# Fitting a nanobody to an aspartyl protease

How does a binder grip a surface that mixes greasy side chains, charges and exposed backbone? This site on an aspartyl protease from a Chloroflexota bacterium offers all three, across a short helix and the strands and loops around it. Our nanobody has to cover the nonpolar patches without stranding the polar groups.

The target sequence: MGLVRATGQIGKSAAELTEMRFLVDTGTSYSAVPQELREQLDLPSGTPLRIMLADRRVIDSELTTAYLKLNGRESAVPVEIVEVPEPLLGVSALEAFGLKVNPRTRALEEDSPWQRPPTVTRFRPPSRGG

The starting nanobody: EVQLVESGGGLVQPGGSLRLSCAASDYTFIFYNMGWYRQAPGKGREFVAAITLAGSTNYADSVKGRFTISRDNSKNTVYLQMNSLRAEDTAVYYCAARELRNRDKLYWGQGTQVTVSS

A model of the two together, with the target as the first chain:
């Protein structure tokens, strides 16, 4: 499958967005930016995070928040600070914006995963408030 | 683990309106897409409306133009404005939350009854 990229805006706030081209990576949970870009964008201090790389090494990382503008919508989303050769757009960002990759067009398109309820086969909707 | 508490149900005349609310107790509310489902007696649970973190919305065809879903992330709350109510809208309405990282994980509230009757 060929690589899919999307252009959006990212920054520390809705008022301070910078245009950014992302590699769409459906194999990662969170979007990712390298430390140099995090410093350029002045993203806030985040929470320490341990991640496992594809070669099964475990490295220390940081989970922070960035404002993302994509397809005319904007939202704060979680972002990992991780050394990658280009900014990544991960599954959580696609879900947050209700988007999916169309592999034929190599573009993002609207996704409507909610239209059928889950099958109720185990008979237990949550019965308590928490 | 998110806890969801619905409110705003009740008895209303046909053509009337109700607004449902669902408060989420999780500090990480911004990690969820939210939705509403309903279940009439003797029927399965059906989709009503959903809203993503970024505000993208989806509606069941049976409620389009009558119902509006919205969310206020500062209050950890999702709303369903129901207008032009009909007898067939009578059901228990359930709030649902879906984790952004794991779309197979769906959390449910306990439900609130909506009854549309003369």
């Amino acid at each position: 499958m060929g690589l899919v990229r999307a252009t959006g805006q990212i920054g520390k706030s809705a008022a301070e967005l910078t245009e950014m081209r992302f590699l769409v990576d459906t194999g990662t949970s969170y979007s990712a930016v390298p430390q140099e870009l995090r410093e350029q964008l002045d993203l806030p201090s985040g929470t320490p995070l341990r991640i496992m790389l594809a070669d099964r090494r475990v490295i220390d990382s940081e989970l922070t928040t960035a404002y993302l503008k994509l397809n005319g919508r904007e939202s704060a989303v979680p972002v990992e600070i991780v050394e990658v050769p280009e900014p990544l757009l991960g599954v959580s960002a696609l879900e947050a914006f209700g988007l999916k990759v169309n592999p034929r067009t190599r573009a993002l398109e609207e996704d409507s995963p909610w239209q059928r309820p889950p099958t109720v086969t185990r008979f237990r909707p949550p019965s308590r408030g928490g | 683990e998110v806890q969801l508490v619905e409110s705003g149900g009740g008895l209303v005349q046909p053509g009337g309106s109700l607004r449902l609310s669902c408060a989420a107790s999780d500090y990480t509310f911004i990690f969820y897409n939210m939705g509403w489902y309903r279940q009439a007696p003797g029927k399965g649970r059906e989709f009503v409306a959903a809203i993503t973190l970024a505000g993208s919305t989806n509606y069941a065809d049976s409620v389009k133009g009558r119902f509006t879903i919205s969310r206020d992330n500062s209050k950890n709350t999702v709303y369903l404005q129901m207008n032009s109510l009909r007898a067939e809208d009578t059901a228990v309405y359930y709030c649902a939350a879906r984790e952004l990282r794991n779309r197979d994980k769906l959390y449910w509230g306990q439900g609130t009854q909506v009854t549309v009757s003369s």

Both chains are numbered sequentially, without an antibody numbering scheme. Every structure and binding change here is computed by a model, and none is measured. Each variant makes one change to the running best.

## S56->V

In the model, S56->V appears to boost binding. The binder's CDR2 serine lies against target R73, and valine keeps that contact. Arginine has a long hydrocarbon stem beneath its charged tip, which plausibly favors a neighbor with more nonpolar surface. This variant becomes the running best.

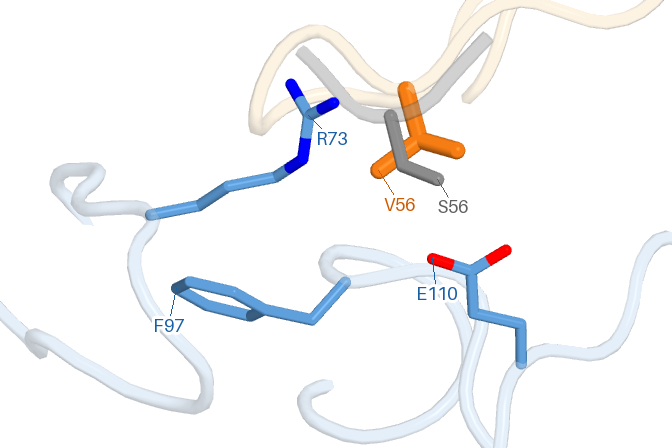
S56->V beside target R73, F97 and E110, with the old side chain gray, the new one orange and target residues blue. In every panel, a dashed line is a polar contact in that particular model; a bond that most other predictions lack is treated as absent in the text.

## A54->V

Under A54->V, predicted affinity falls sharply. The binder's alanine, also in CDR2, touches target F97 and forms a backbone-to-backbone hydrogen bond with target A96. With valine, the model finds no convincing way to dock the nanobody. Such a close backbone approach probably leaves no room for a branched side chain.

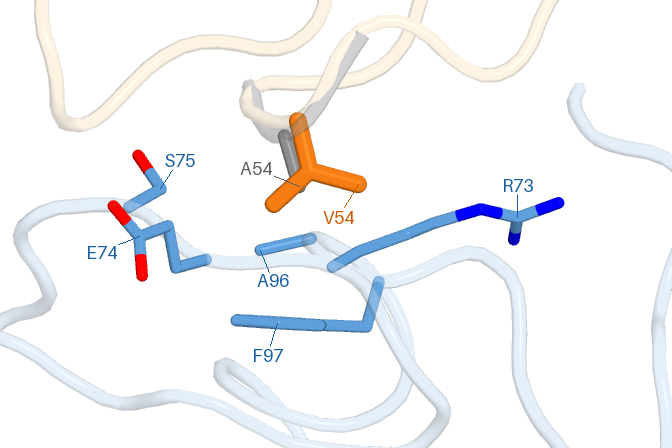
A54->V with target R73, A96 and F97.

## R98->P

The binder with R98->P is predicted to underperform the running best by a wide margin. This CDR3 arginine rests against target W114, and the proline variant yields no reliable complex. Proline removes a long side chain and restricts the backbone, and either could be responsible.

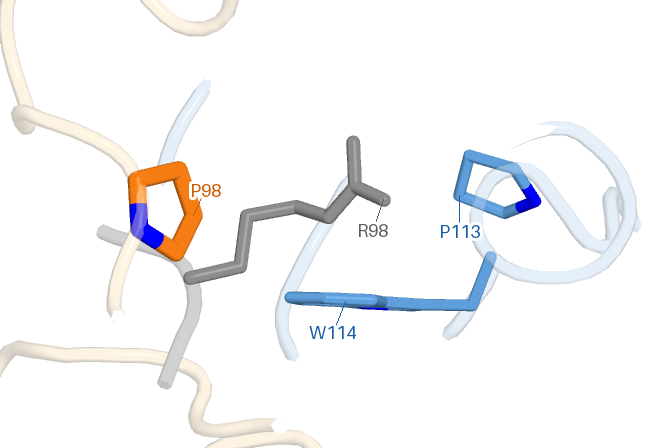
R98->P near target P113 and W114.

## A96->H

If A96->H is introduced into the binder, the expected result is weaker binding. This CDR3 alanine touches target W114, whereas histidine finds no lasting partner. The nanobody shifts, gaining some contacts but separating its R98 from W114 and its L100 from target S92. The ring may be too bulky here.

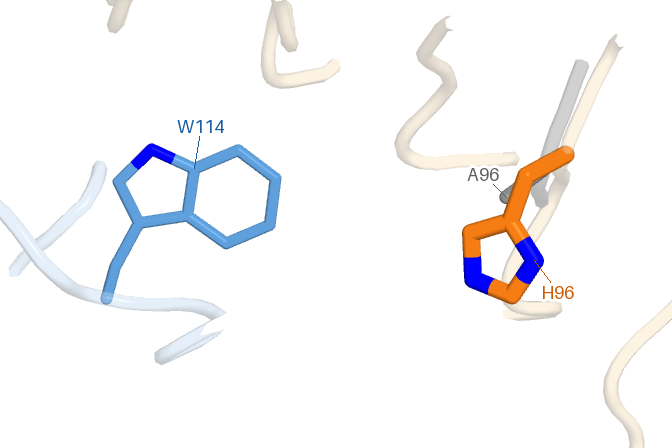
Binder A96->H beside target W114.

## F31->I

With F31->I, modelled binding goes down. The binder's CDR1 phenylalanine spans target Y30, L63 and P78, while isoleucine only grazes Y30 and P78. Both side chains are hydrophobic, so the ring's reach and flat face seem to be what this patch needs.

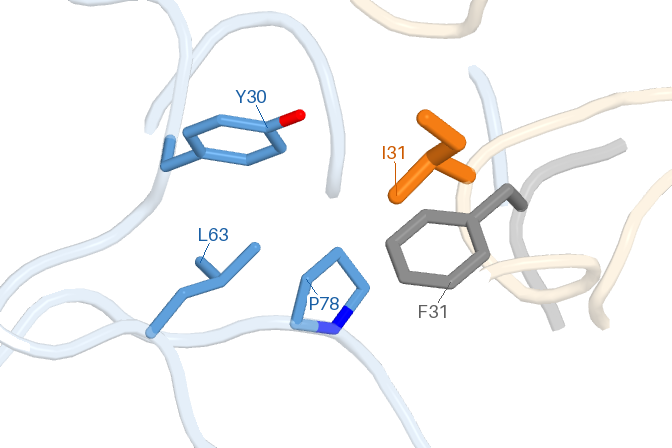
F31->I with target Y30, L63 and P78.

## R98->Y

R98->Y appears to compromise binding in the model. Tyrosine keeps the arginine's contact with target W114 and adds target E95, but the pose moves. Binder F31 leaves target Y30, and binder R103 loses its salt bridge to target D111. Since proline also scores poorly, arginine's length and flexibility may help seat CDR3.

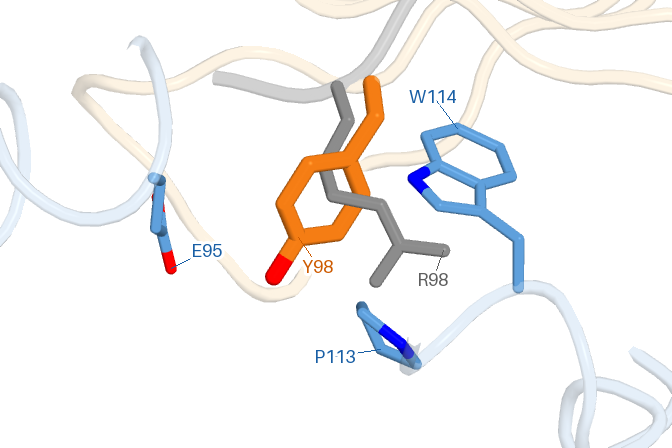
R98->Y with target E95, P113 and W114.

## L100->F

Under L100->F, computed affinity drops steeply. The binder's CDR3 leucine lies along the target helix at S92, E95 and A96. Phenylalanine misses A96, and the nanobody shifts, breaking the hydrogen bond from its N33 to the backbone of target E95. A rigid ring apparently fits this stretch less well than leucine's forked tip.

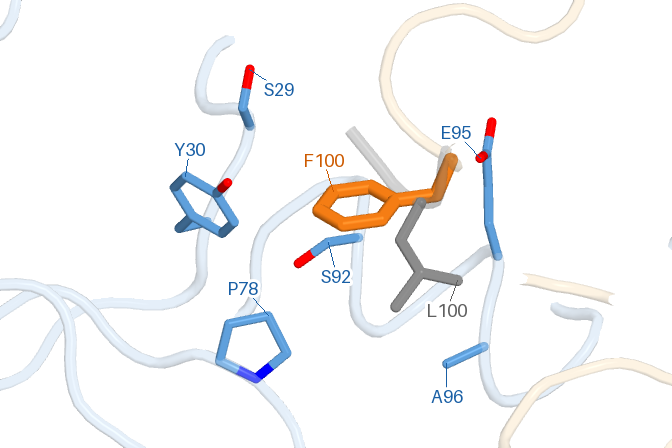
L100->F against target S92, E95 and A96.

## A97->Q

The binder with A97->Q is predicted to fall far short of the running best. Neither alanine nor glutamine at this CDR3 position holds a contact with the target. Yet the pose changes, and binder N33 and G55 lose their hydrogen bonds to target E95 and R73. The effect is probably indirect, through the nanobody's own packing.

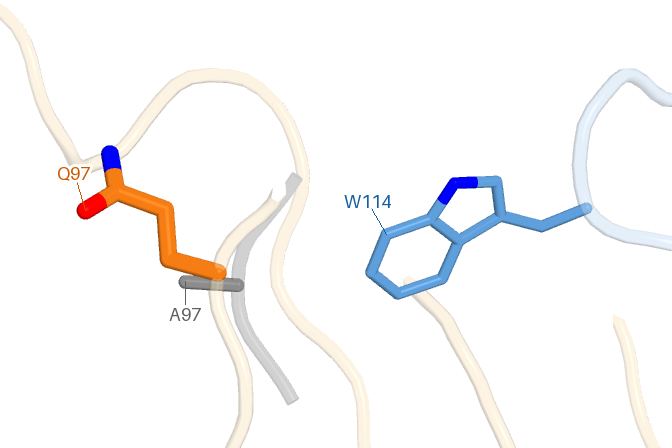
Binder A97->Q with target W114.

## A97->G

With A97->G in the binder, the forecast is impaired binding, though less severely than with glutamine. Glycine makes no stable target contact either, and the pose again moves, pulling binder L100 off target S92 and E95. Alanine may be the right size to support the base of CDR3, with glutamine crowding it and glycine loosening it.

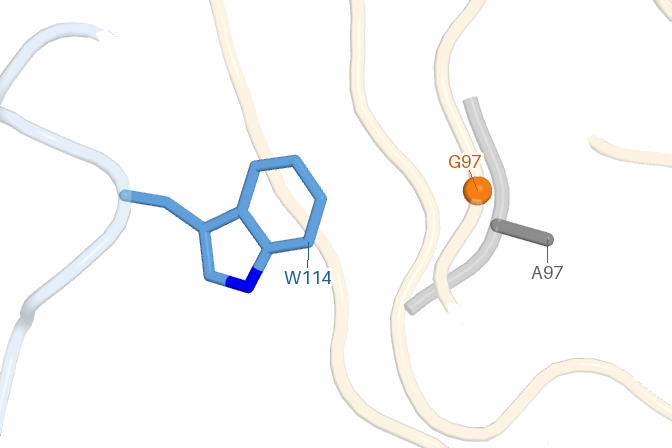
Binder A97->G with target W114.

## L53->F

Predicted binding declines with L53->F. The binder's CDR2 leucine touches target A96, and phenylalanine extends that to V77 and P78. However, the nanobody repositions, losing the hydrogen bond from its N33 to target E95 and the contact of its Y37 with target W114. The added contacts seem not to repay the disruption.

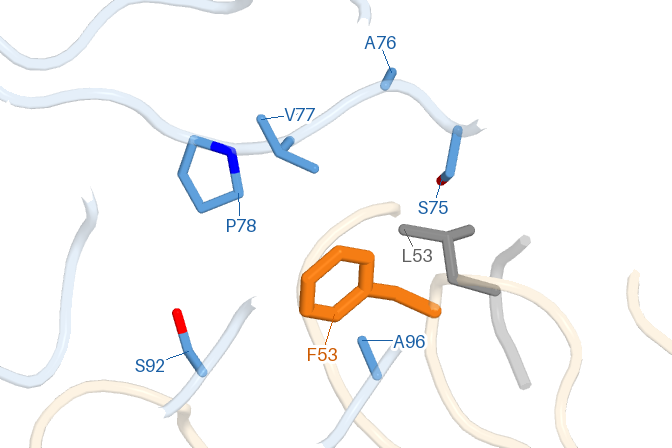
L53->F with target V77, P78 and A96.

## R103->Q

According to the model, R103->Q appears to be neutral. The binder's CDR3 arginine forms salt bridges with target E95 and D111 and touches P113. Glutamine keeps only E95, through packing and a hydrogen bond. The salt bridges may contribute little, as is common where water competes for charges. Arginine stays.

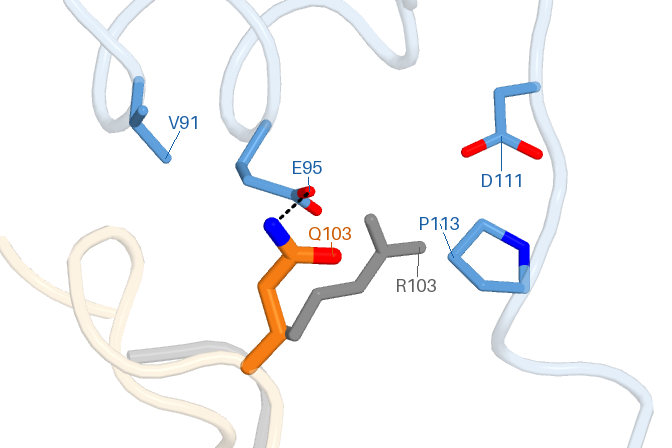
R103->Q with target E95, D111 and P113.

## A96->S

Under A96->S in the binder, predicted affinity holds about steady. Like histidine, serine gives up alanine's contact with target W114, which suggests that this contact is dispensable and that histidine's problem is its size. The running best keeps alanine.

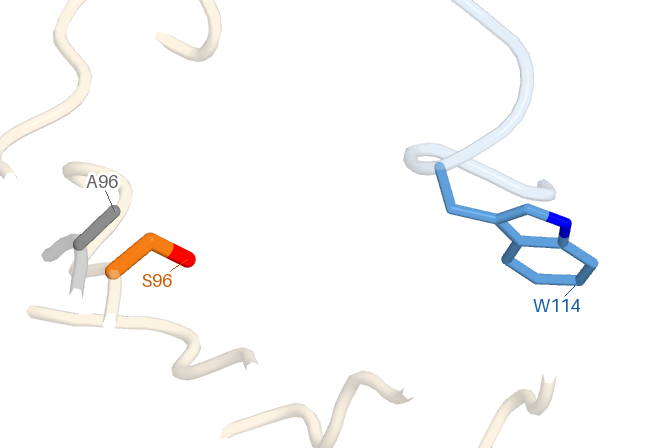
Binder A96->S beside target W114.

## V56->R

The binder with V56->R roughly matches the running best in predicted binding. Arginine still lies against target R73, and adds a salt bridge to target E110 and hydrogen bonds to the backbone of G98 and D111. Its stem may stand in for valine, while the cost of ordering and dehydrating it could cancel the new bonds. Valine is retained.

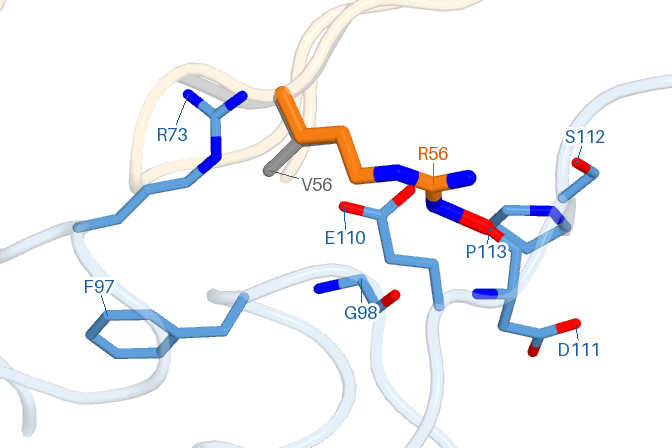
V56->R with target R73, G98, E110 and D111.

## R101->P

If R101->P is introduced, the prediction is improved binding. The binder's CDR3 arginine touches target S29 and Y30 and hydrogen-bonds to Y30. Proline gives up that bond but keeps both neighbors and adds V91 and S92 on the target helix. The backbone of binder N102 gains a hydrogen bond to target E95, while binder R103 loses its salt bridges.

The compact ring probably fills this nook and steadies the loop. This variant, which also carries V56, becomes the running best.

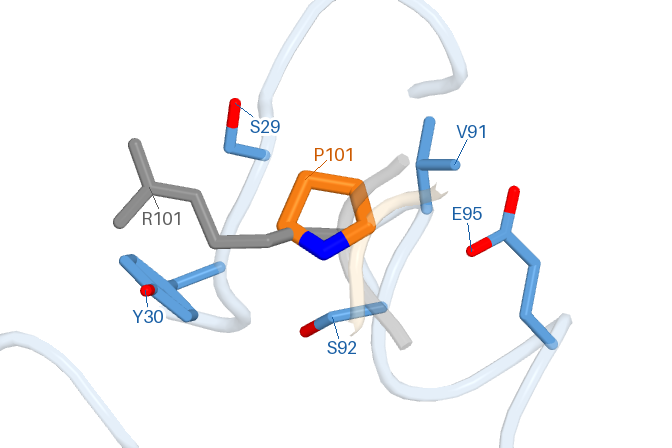
R101->P among target S29, Y30, V91 and S92.

## T52->I

With T52->I, modelled binding goes down sharply. The binder's CDR2 threonine touches target A96 and hydrogen-bonds to its backbone. Isoleucine, lacking a hydroxyl, contacts target F97 instead. The pose shifts, and binder G55 loses its backbone hydrogen bond to target R73. The missing hydroxyl and the extra bulk are both plausible causes.

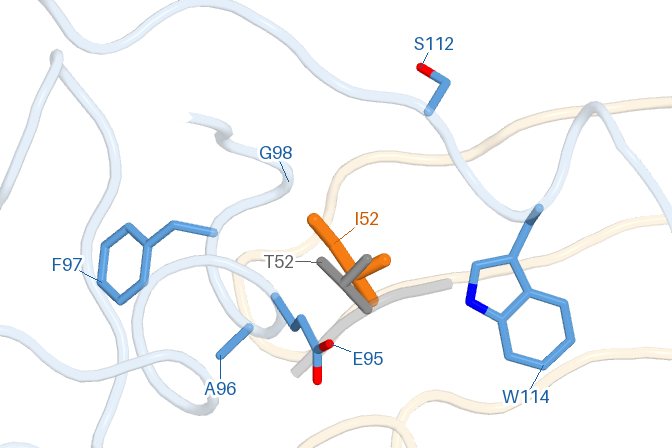
T52->I near target E95, A96 and F97.

## L100->V

In the model, L100->V appears to weaken binding. Of the binder leucine's partners on the target helix, the shorter valine keeps S92 but loses E95 and A96. With the larger phenylalanine also faring poorly, this position seems to depend on shape as well as hydrophobicity.

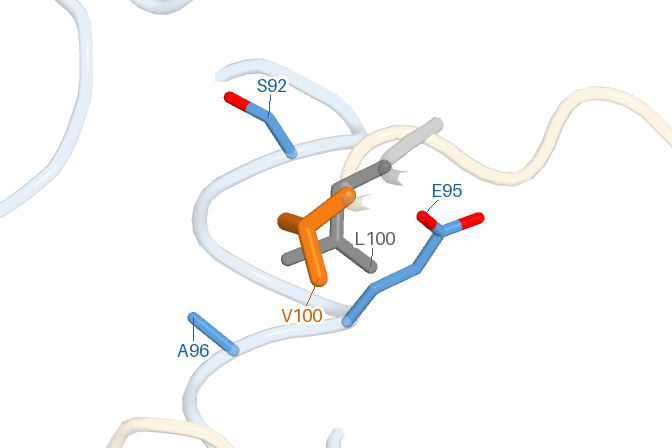
L100->V with target S92, E95 and A96.

## The resulting design

The best design overall combines S56->V and R101->P. It is predicted to bind far better than the starting nanobody, although confidence in its modelled interface is only moderate.

Its sequence: EVQLVESGGGLVQPGGSLRLSCAASDYTFIFYNMGWYRQAPGKGREFVAAITLAGVTNYADSVKGRFTISRDNSKNTVYLQMNSLRAEDTAVYYCAARELPNRDKLYWGQGTQVTVSS

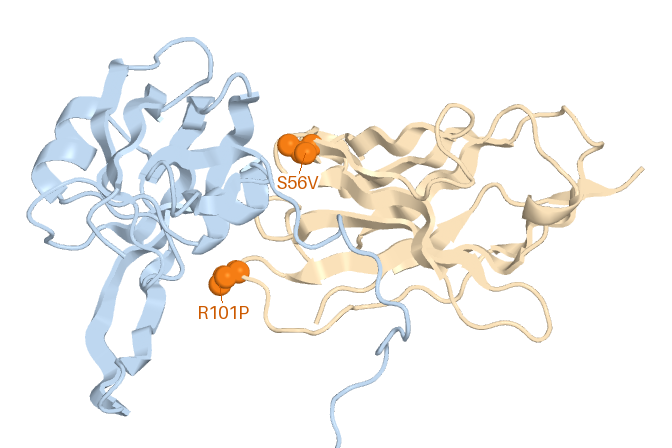
The final complex, with the target pale blue, the binder pale orange and the changed side chains as orange spheres.

## What this target wants

The predictions favor a close fit around the target helix that holds S92, E95 and A96. On the binder, that means leucine at 100, proline at 101 and the hydroxyl of T52, with N33 and the backbones of A54 and N102 supplying further hydrogen bonds. Binder position 54 does better small, and leucine beats phenylalanine at 53. Nearby, target L63 and P78 suit an aromatic ring at binder 31, and target R73 suits a side chain with some hydrocarbon surface at binder 56.

Target W114 is the other hub, surrounded by binder Y37, F47, A50, R98 and L106. Of these, only R98 is varied, and arginine is preferred. Just before it in the binder, the model favors a small residue at 96 and alanine at 97.

The changes to avoid are those that crowd the binder's closely fitted positions, shorten F31 or L100, or remove the hydroxyl at 52. Adding a salt bridge at binder 56 or removing those at 103 makes little predicted difference, so shape and hydrogen bonds to the target backbone look like the better guides.